# Side-chain swaps in a minibinder against ribonuclease VapC

The target is ribonuclease VapC from a Candidatus Woesearchaeota archaeon.

Target sequence: MAVLDSSFVIDVLRNYKPALELLEQIERHETIFVTAITIMELWEGALKDKMPEHEKKVVEDFLGATNILNFDMRAAKRTAEINHELSRTPIEPEDAMIAGITFVQGETLVTRDQDFAMIPGLKVLKY

Starting binder: MNPEELRRVKESIPPEELEYLKEYARENLGSSSSVLLIRAVRDYAENPEFREEVRRRGRERAQ

All structures and changes in binding described here come from computation, and none has been checked by experiment.

## Variant 1

Swapping the binder's arginine 7 to valine and isoleucine 38 to valine is predicted to weaken binding. In the starting baseline, Arg7 hydrogen-bonds to the backbone of target Leu63 and Thr66, while Ile38 rests against target Asp61, Gly64 and Ala65. The variant cannot be placed reliably, but valine has no side-chain hydrogen-bond donor and is shorter than either original residue.

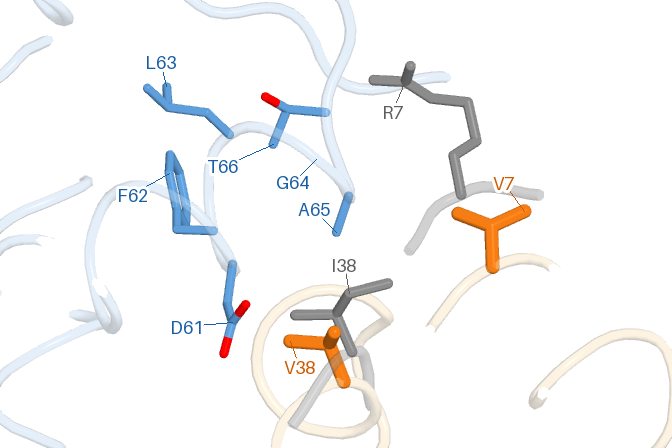
Isoleucine 38 to valine and arginine 7 to valine near target Asp61 through Thr66, with old side chains gray, new ones orange and target residues blue. Each close-up shows one of several predicted models, with close polar atoms joined by dashes; a bond that most other predictions lack is treated as absent in the text.

## Variant 2

Leucine 29 to lysine, leucine 36 to glutamate, arginine 39 to alanine and arginine 42 to tyrosine together lower predicted affinity. The new pose is uncertain. Plausible costs are a charge where Leu36 meets the target's hydrophobic Leu20, and removal of Arg42's salt bridge to target Asp61.

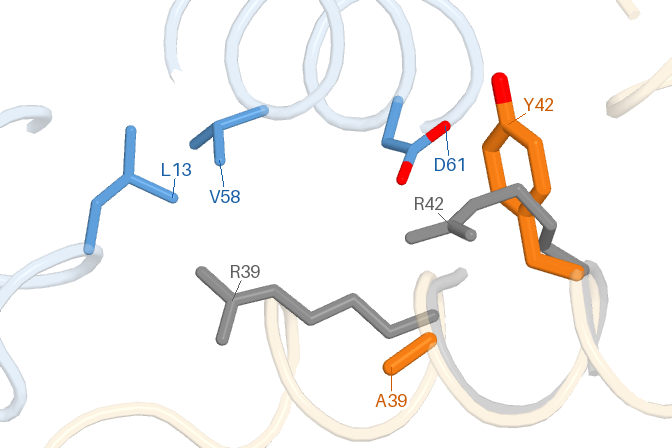
Arginine 42 to tyrosine and arginine 39 to alanine, overlaid on the baseline pose near target Leu13, Val58 and Asp61.

## Variant 3

With leucine 6 to phenylalanine and arginine 42 to tyrosine, the design is expected to be a weaker binder. Both original residues lie against target Asp61. No dependable pose emerges, though neither aromatic ring could replace arginine's positive charge.

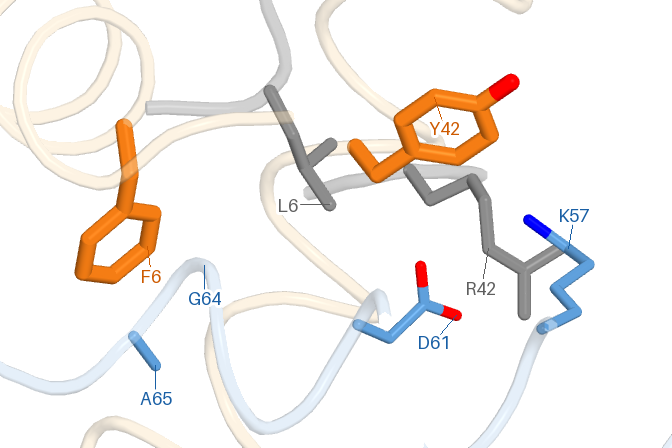
Arginine 42 to tyrosine and leucine 6 to phenylalanine, with target Lys57, Asp61, Gly64 and Ala65.

## Variant 4

Serine 34 to alanine with leucine 36 to phenylalanine is predicted to be damaging. Ser34, in the binder's third helix, hydrogen-bonds to target Glu27 through both backbone and hydroxyl. Alanine lacks that hydroxyl, and phenylalanine may fit poorly against target Leu20, although the variant's placement is unresolved.

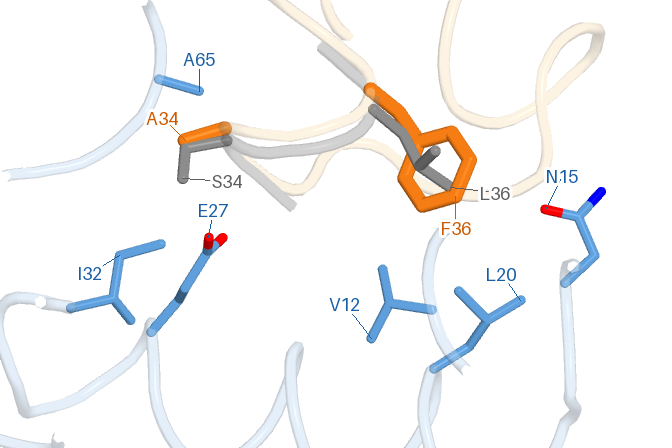
Leucine 36 to phenylalanine and serine 34 to alanine, with target Val12, Leu20 and Glu27.

## Variant 5

After swapping isoleucine 38 to leucine and arginine 42 to asparagine, the modelled interface deteriorates. Leucine branches differently from isoleucine, which could disturb the fit at target Gly64 and Ala65, and neutral asparagine cannot form a salt bridge with Asp61. Without a trustworthy pose, both explanations are tentative.

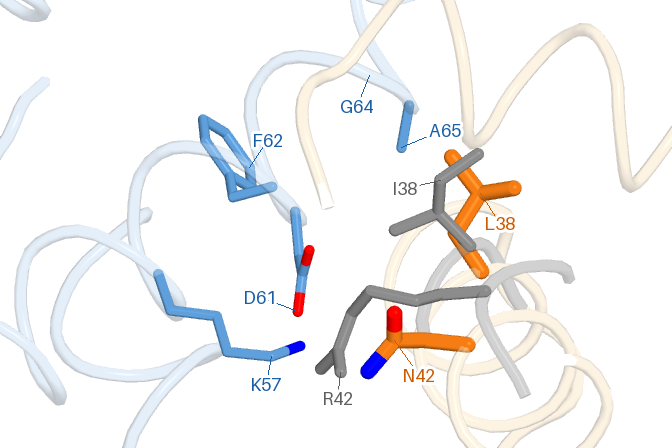
Isoleucine 38 to leucine and arginine 42 to asparagine, with target Lys57, Asp61, Gly64 and Ala65.

## Variant 6

Isoleucine 38 to leucine, now paired with arginine 42 to lysine, is predicted to weaken binding, and the pose is again doubtful. Keeping a positive charge for target Asp61 does not rescue the pair. Arginine's broader hydrogen-bonding head may matter, or Leu38 may be responsible.

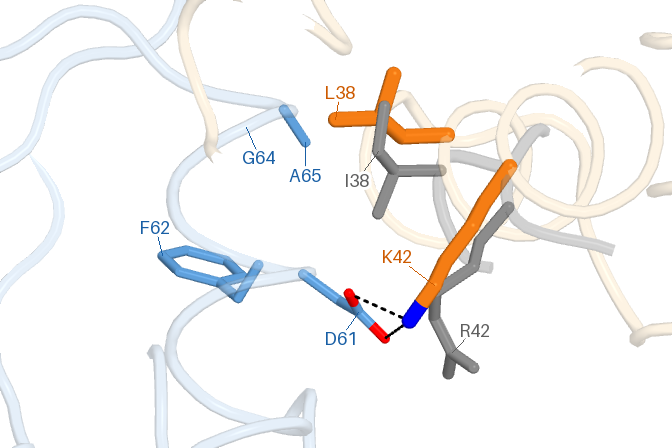
Isoleucine 38 to leucine and arginine 42 to lysine, with target Asp61, Phe62, Gly64 and Ala65.

## Variant 7

Arginine 7 to methionine and serine 33 to aspartate give lower predicted affinity, with no settled binding position. Methionine is long but cannot reproduce arginine's hydrogen bonds to the target backbone. Ser33 sits against target Leu23, near Glu24 and Glu27, where another negative charge is probably unwelcome.

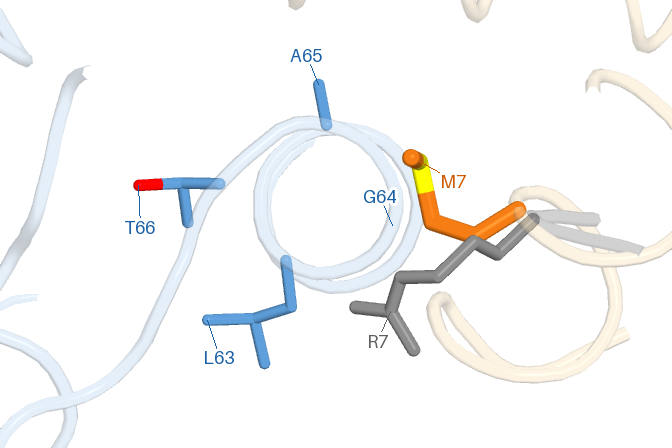
Arginine 7 to methionine, overlaid on the baseline pose beside target Leu63 through Thr66.

## Variant 8

Combining leucine 6 to methionine, leucine 29 to phenylalanine, glycine 30 to methionine and serine 34 to glycine is predicted to be damaging. Ser34 again loses the hydroxyl that meets target Glu27, and bulk replaces a loop glycine that grazes target Leu20 and Glu24. The pose is unreliable, and no single swap can be blamed.

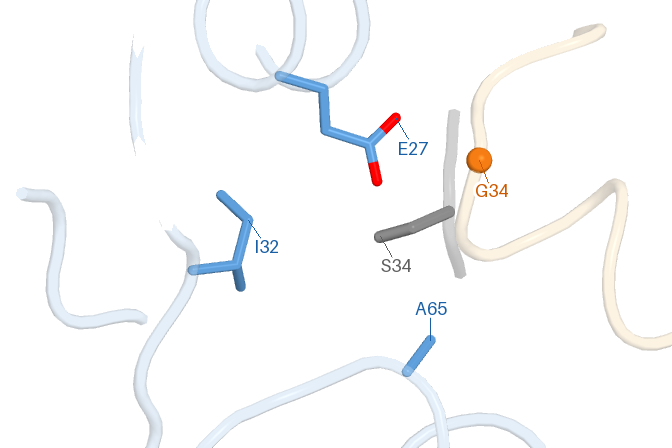
Serine 34 to glycine, with target Glu27, Ile32 and Ala65.

## Variant 9

The design carrying arginine 7 to threonine and isoleucine 38 to arginine is expected to be a weaker binder. Its placement is unclear. Threonine is probably too short to reach the target backbone, while Arg38 brings charge to a site formed partly by the nonpolar target residues Gly64 and Ala65.

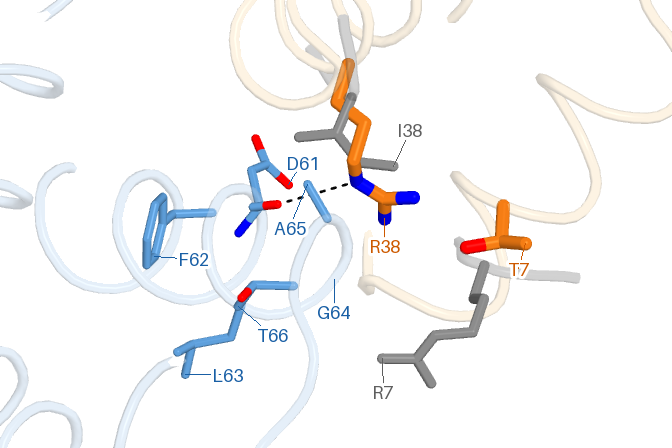
Isoleucine 38 to arginine and arginine 7 to threonine, with target Asp61 through Thr66.

## Variant 10

Proline 3 to glycine with isoleucine 38 to methionine is predicted to strengthen binding. Pro3's packing against target Glu60 and Leu63 gives way to a backbone hydrogen bond from Gly3 to Glu60, plausibly because glycine has the amide hydrogen that proline lacks. Flexible Met38 keeps the contacts with target Asp61, Gly64 and Ala65.

Elsewhere, binder Arg7 shifts a hydrogen bond from target Leu63 to Gly64, and Arg39 settles against Asp61. Binder Ser31 stops packing on target Glu24 but still hydrogen-bonds to it. Both swaps enter the baseline, with their separate contributions unknown.

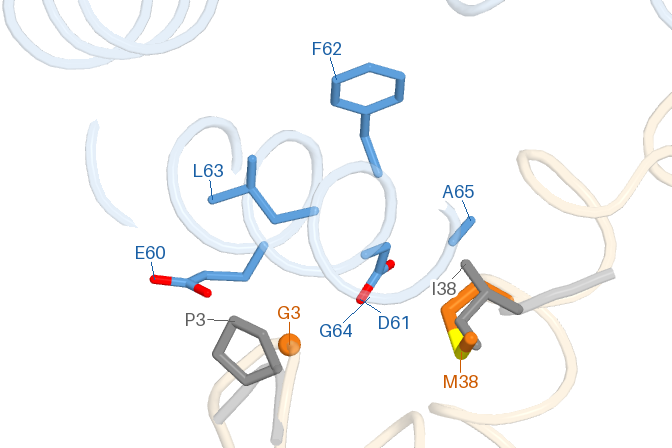
Isoleucine 38 to methionine and proline 3 to glycine, with target Glu60 through Ala65.

## Variant 11

With arginine 7 to lysine, leucine 29 to glutamine, arginine 42 to histidine and glutamate 46 to glutamine, predicted affinity is lower. Lys7 keeps the hydrogen bond to target Thr66 but only packs against Gly64. His42 trades the Asp61 salt bridge for a hydrogen bond, and binder Arg39 loses its packing there.

Gln29 lacks the baseline's backbone hydrogen bond to target Asn15, while Gln46 merely brushes target Lys57. These diminished polar contacts may together explain the decline.

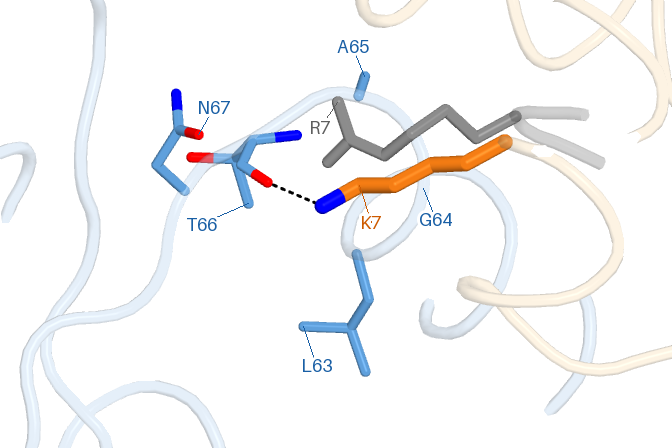
Arginine 7 to lysine beside target Leu63 through Asn67.

## Variant 12

Arginine 7 to glutamate and leucine 29 to phenylalanine are jointly predicted to be damaging. Glu7 loses the hydrogen bonds to target Gly64 and Thr66, probably because a carboxylate cannot donate to backbone carbonyls. Phe29 only skims target Asn15 and Leu20, without the earlier hydrogen bond. Packing on target Val12 passes from binder Val35 to Leu36.

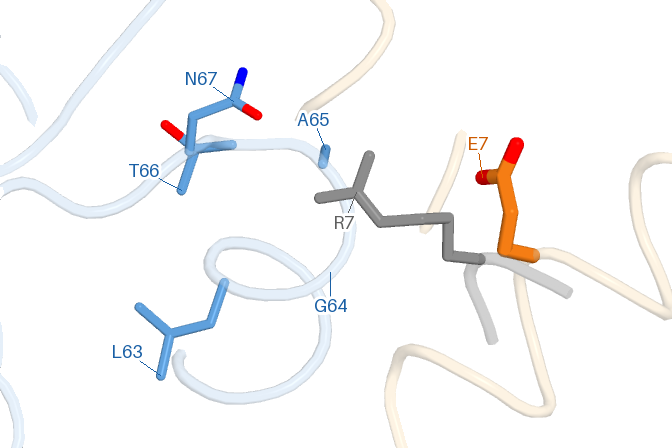
Arginine 7 to glutamate beside target Leu63 through Asn67.

## Variant 13

Asparagine 2 to tryptophan with arginine 39 to phenylalanine is predicted to weaken binding greatly. Asn2 has only marginal contact with target Glu60, and Arg39 lies against Asp61. Aromatic rings may suit this acidic stretch poorly, but with no credible pose the size of the loss remains unexplained.

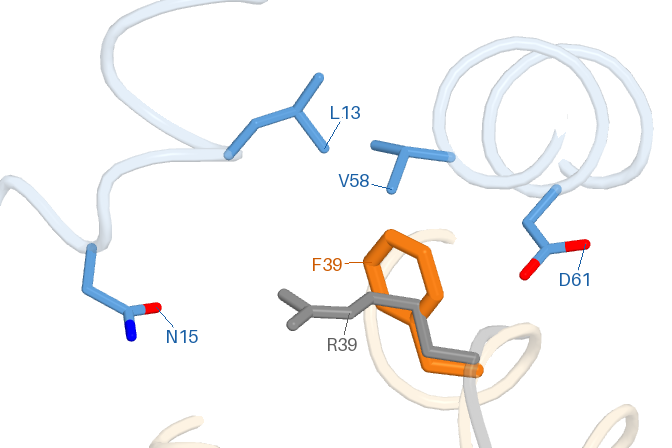
Arginine 39 to phenylalanine, with target Leu13, Asn15, Val58 and Asp61.

## Variant 14

Swapping leucine 29 to phenylalanine, serine 31 to aspartate, valine 35 to leucine and arginine 42 to glutamate makes predicted affinity far lower. The pose is uncertain, but repulsion is a likely cause: Asp31 replaces a hydrogen-bond partner of target Glu24, and Glu42 replaces Asp61's salt-bridge partner. These changes obscure how Leu35 fares against target Val12, Leu23 and Phe62.

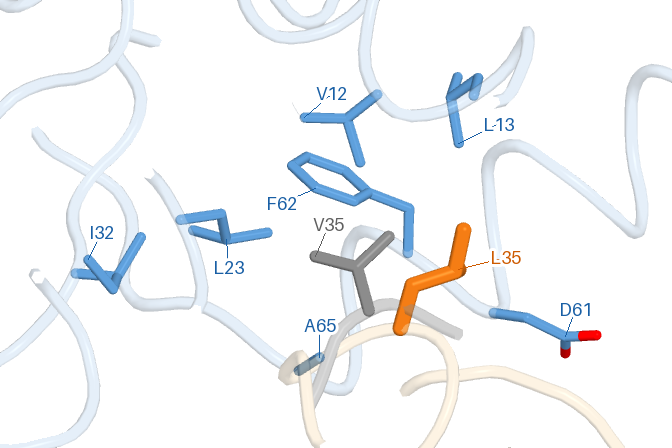
Valine 35 to leucine, with target Val12, Leu13, Leu23 and Phe62.

## Variant 15

Serine 31 to tyrosine with serine 33 to valine is predicted to be advantageous. In this binder loop, Tyr31 gives up the hydrogen bond to target Glu24 but lies against Glu21 as well as Leu20. Val33 retains target Leu23 and adds Glu24.

Broader packing on this target helix seems to outweigh the losses, which include binder Val35's contacts with Val12 and Leu23 and Arg39's with Asp61. The baseline takes both swaps.

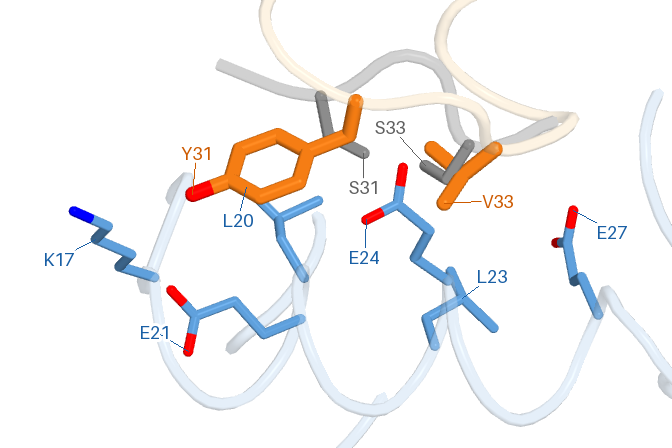
Serine 33 to valine and serine 31 to tyrosine, with target Leu20, Glu21, Leu23 and Glu24.

## Variant 16

On swapping asparagine 2 to threonine, isoleucine 13 to leucine, valine 35 to tryptophan and leucine 37 to valine, the modelled interface improves. Where Val35 packs only on target Phe62, Trp35 also reaches Val12, Leu13, Leu20, Val58 and Asp61. Filling this largely hydrophobic surface is the likeliest source of the gain, though the swap is not tested alone.

Binder Thr2 has less contact with target Glu60 than Asn2, and binder positions 13 and 37 stay without steady contact. Binder Arg39 now packs and forms a salt bridge with target Asp61, while Leu6 leaves Asp61 and Ser32 loses its backbone hydrogen bond to Glu24. All the swaps are kept.

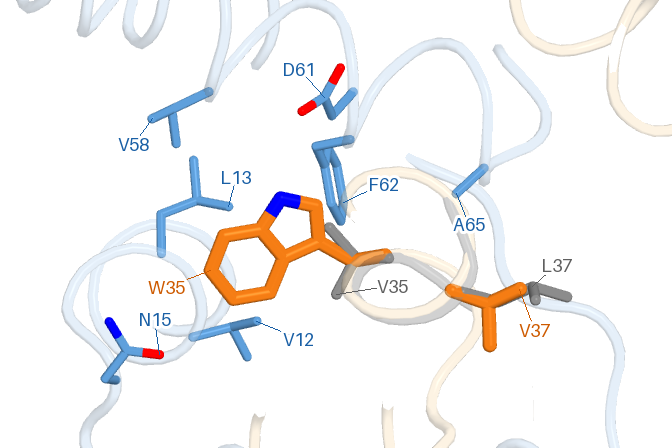
Valine 35 to tryptophan and leucine 37 to valine, with target Val12, Leu13, Val58, Asp61 and Phe62.

## What the predictions favor

The best design combines variants 10, 15 and 16. It has a confidently modelled interface and is expected to be a much stronger binder than the starting design.

Final binder: MTGEELRRVKESLPPEELEYLKEYARENLGYSVSWLVMRAVRDYAENPEFREEVRRRGRERAQ

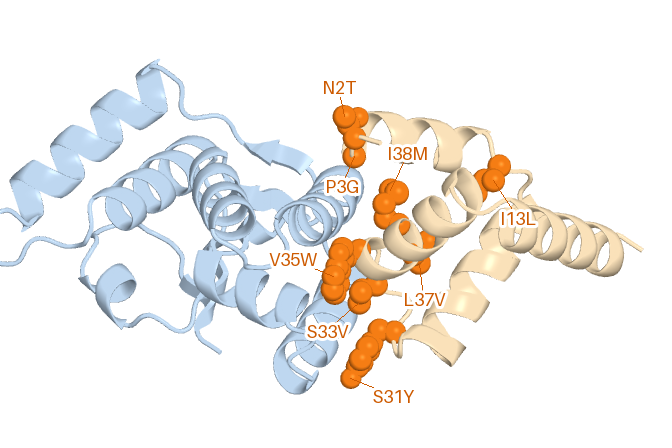
The final complex, with the target pale blue, the binder pale orange and side chains that differ from the start as orange spheres.

The predictions favor a large aromatic residue at binder position 35, covering the target's hydrophobic patch around Val12, Leu13, Leu20, Val58 and Phe62. Around it, they favor flexible methionine at 38 against Gly64 and Ala65, and tyrosine at 31 and valine at 33 along the Leu20 to Glu24 helix.

The polar anchors are binder Arg39 and Arg42 for target Asp61 (despite Lys57's like charge near Arg42), Arg7 for the Gly64 and Thr66 backbone, Ser34 for Glu27, and a free backbone amide at position 3 for Glu60.

The predictions argue against replacing these arginines, even with lysine at 7 or 42, removing Ser34's hydroxyl, or adding acidic residues at 7, 31, 33, 36 or 42. Because every variant combines swaps, each preference for a single position remains an inference.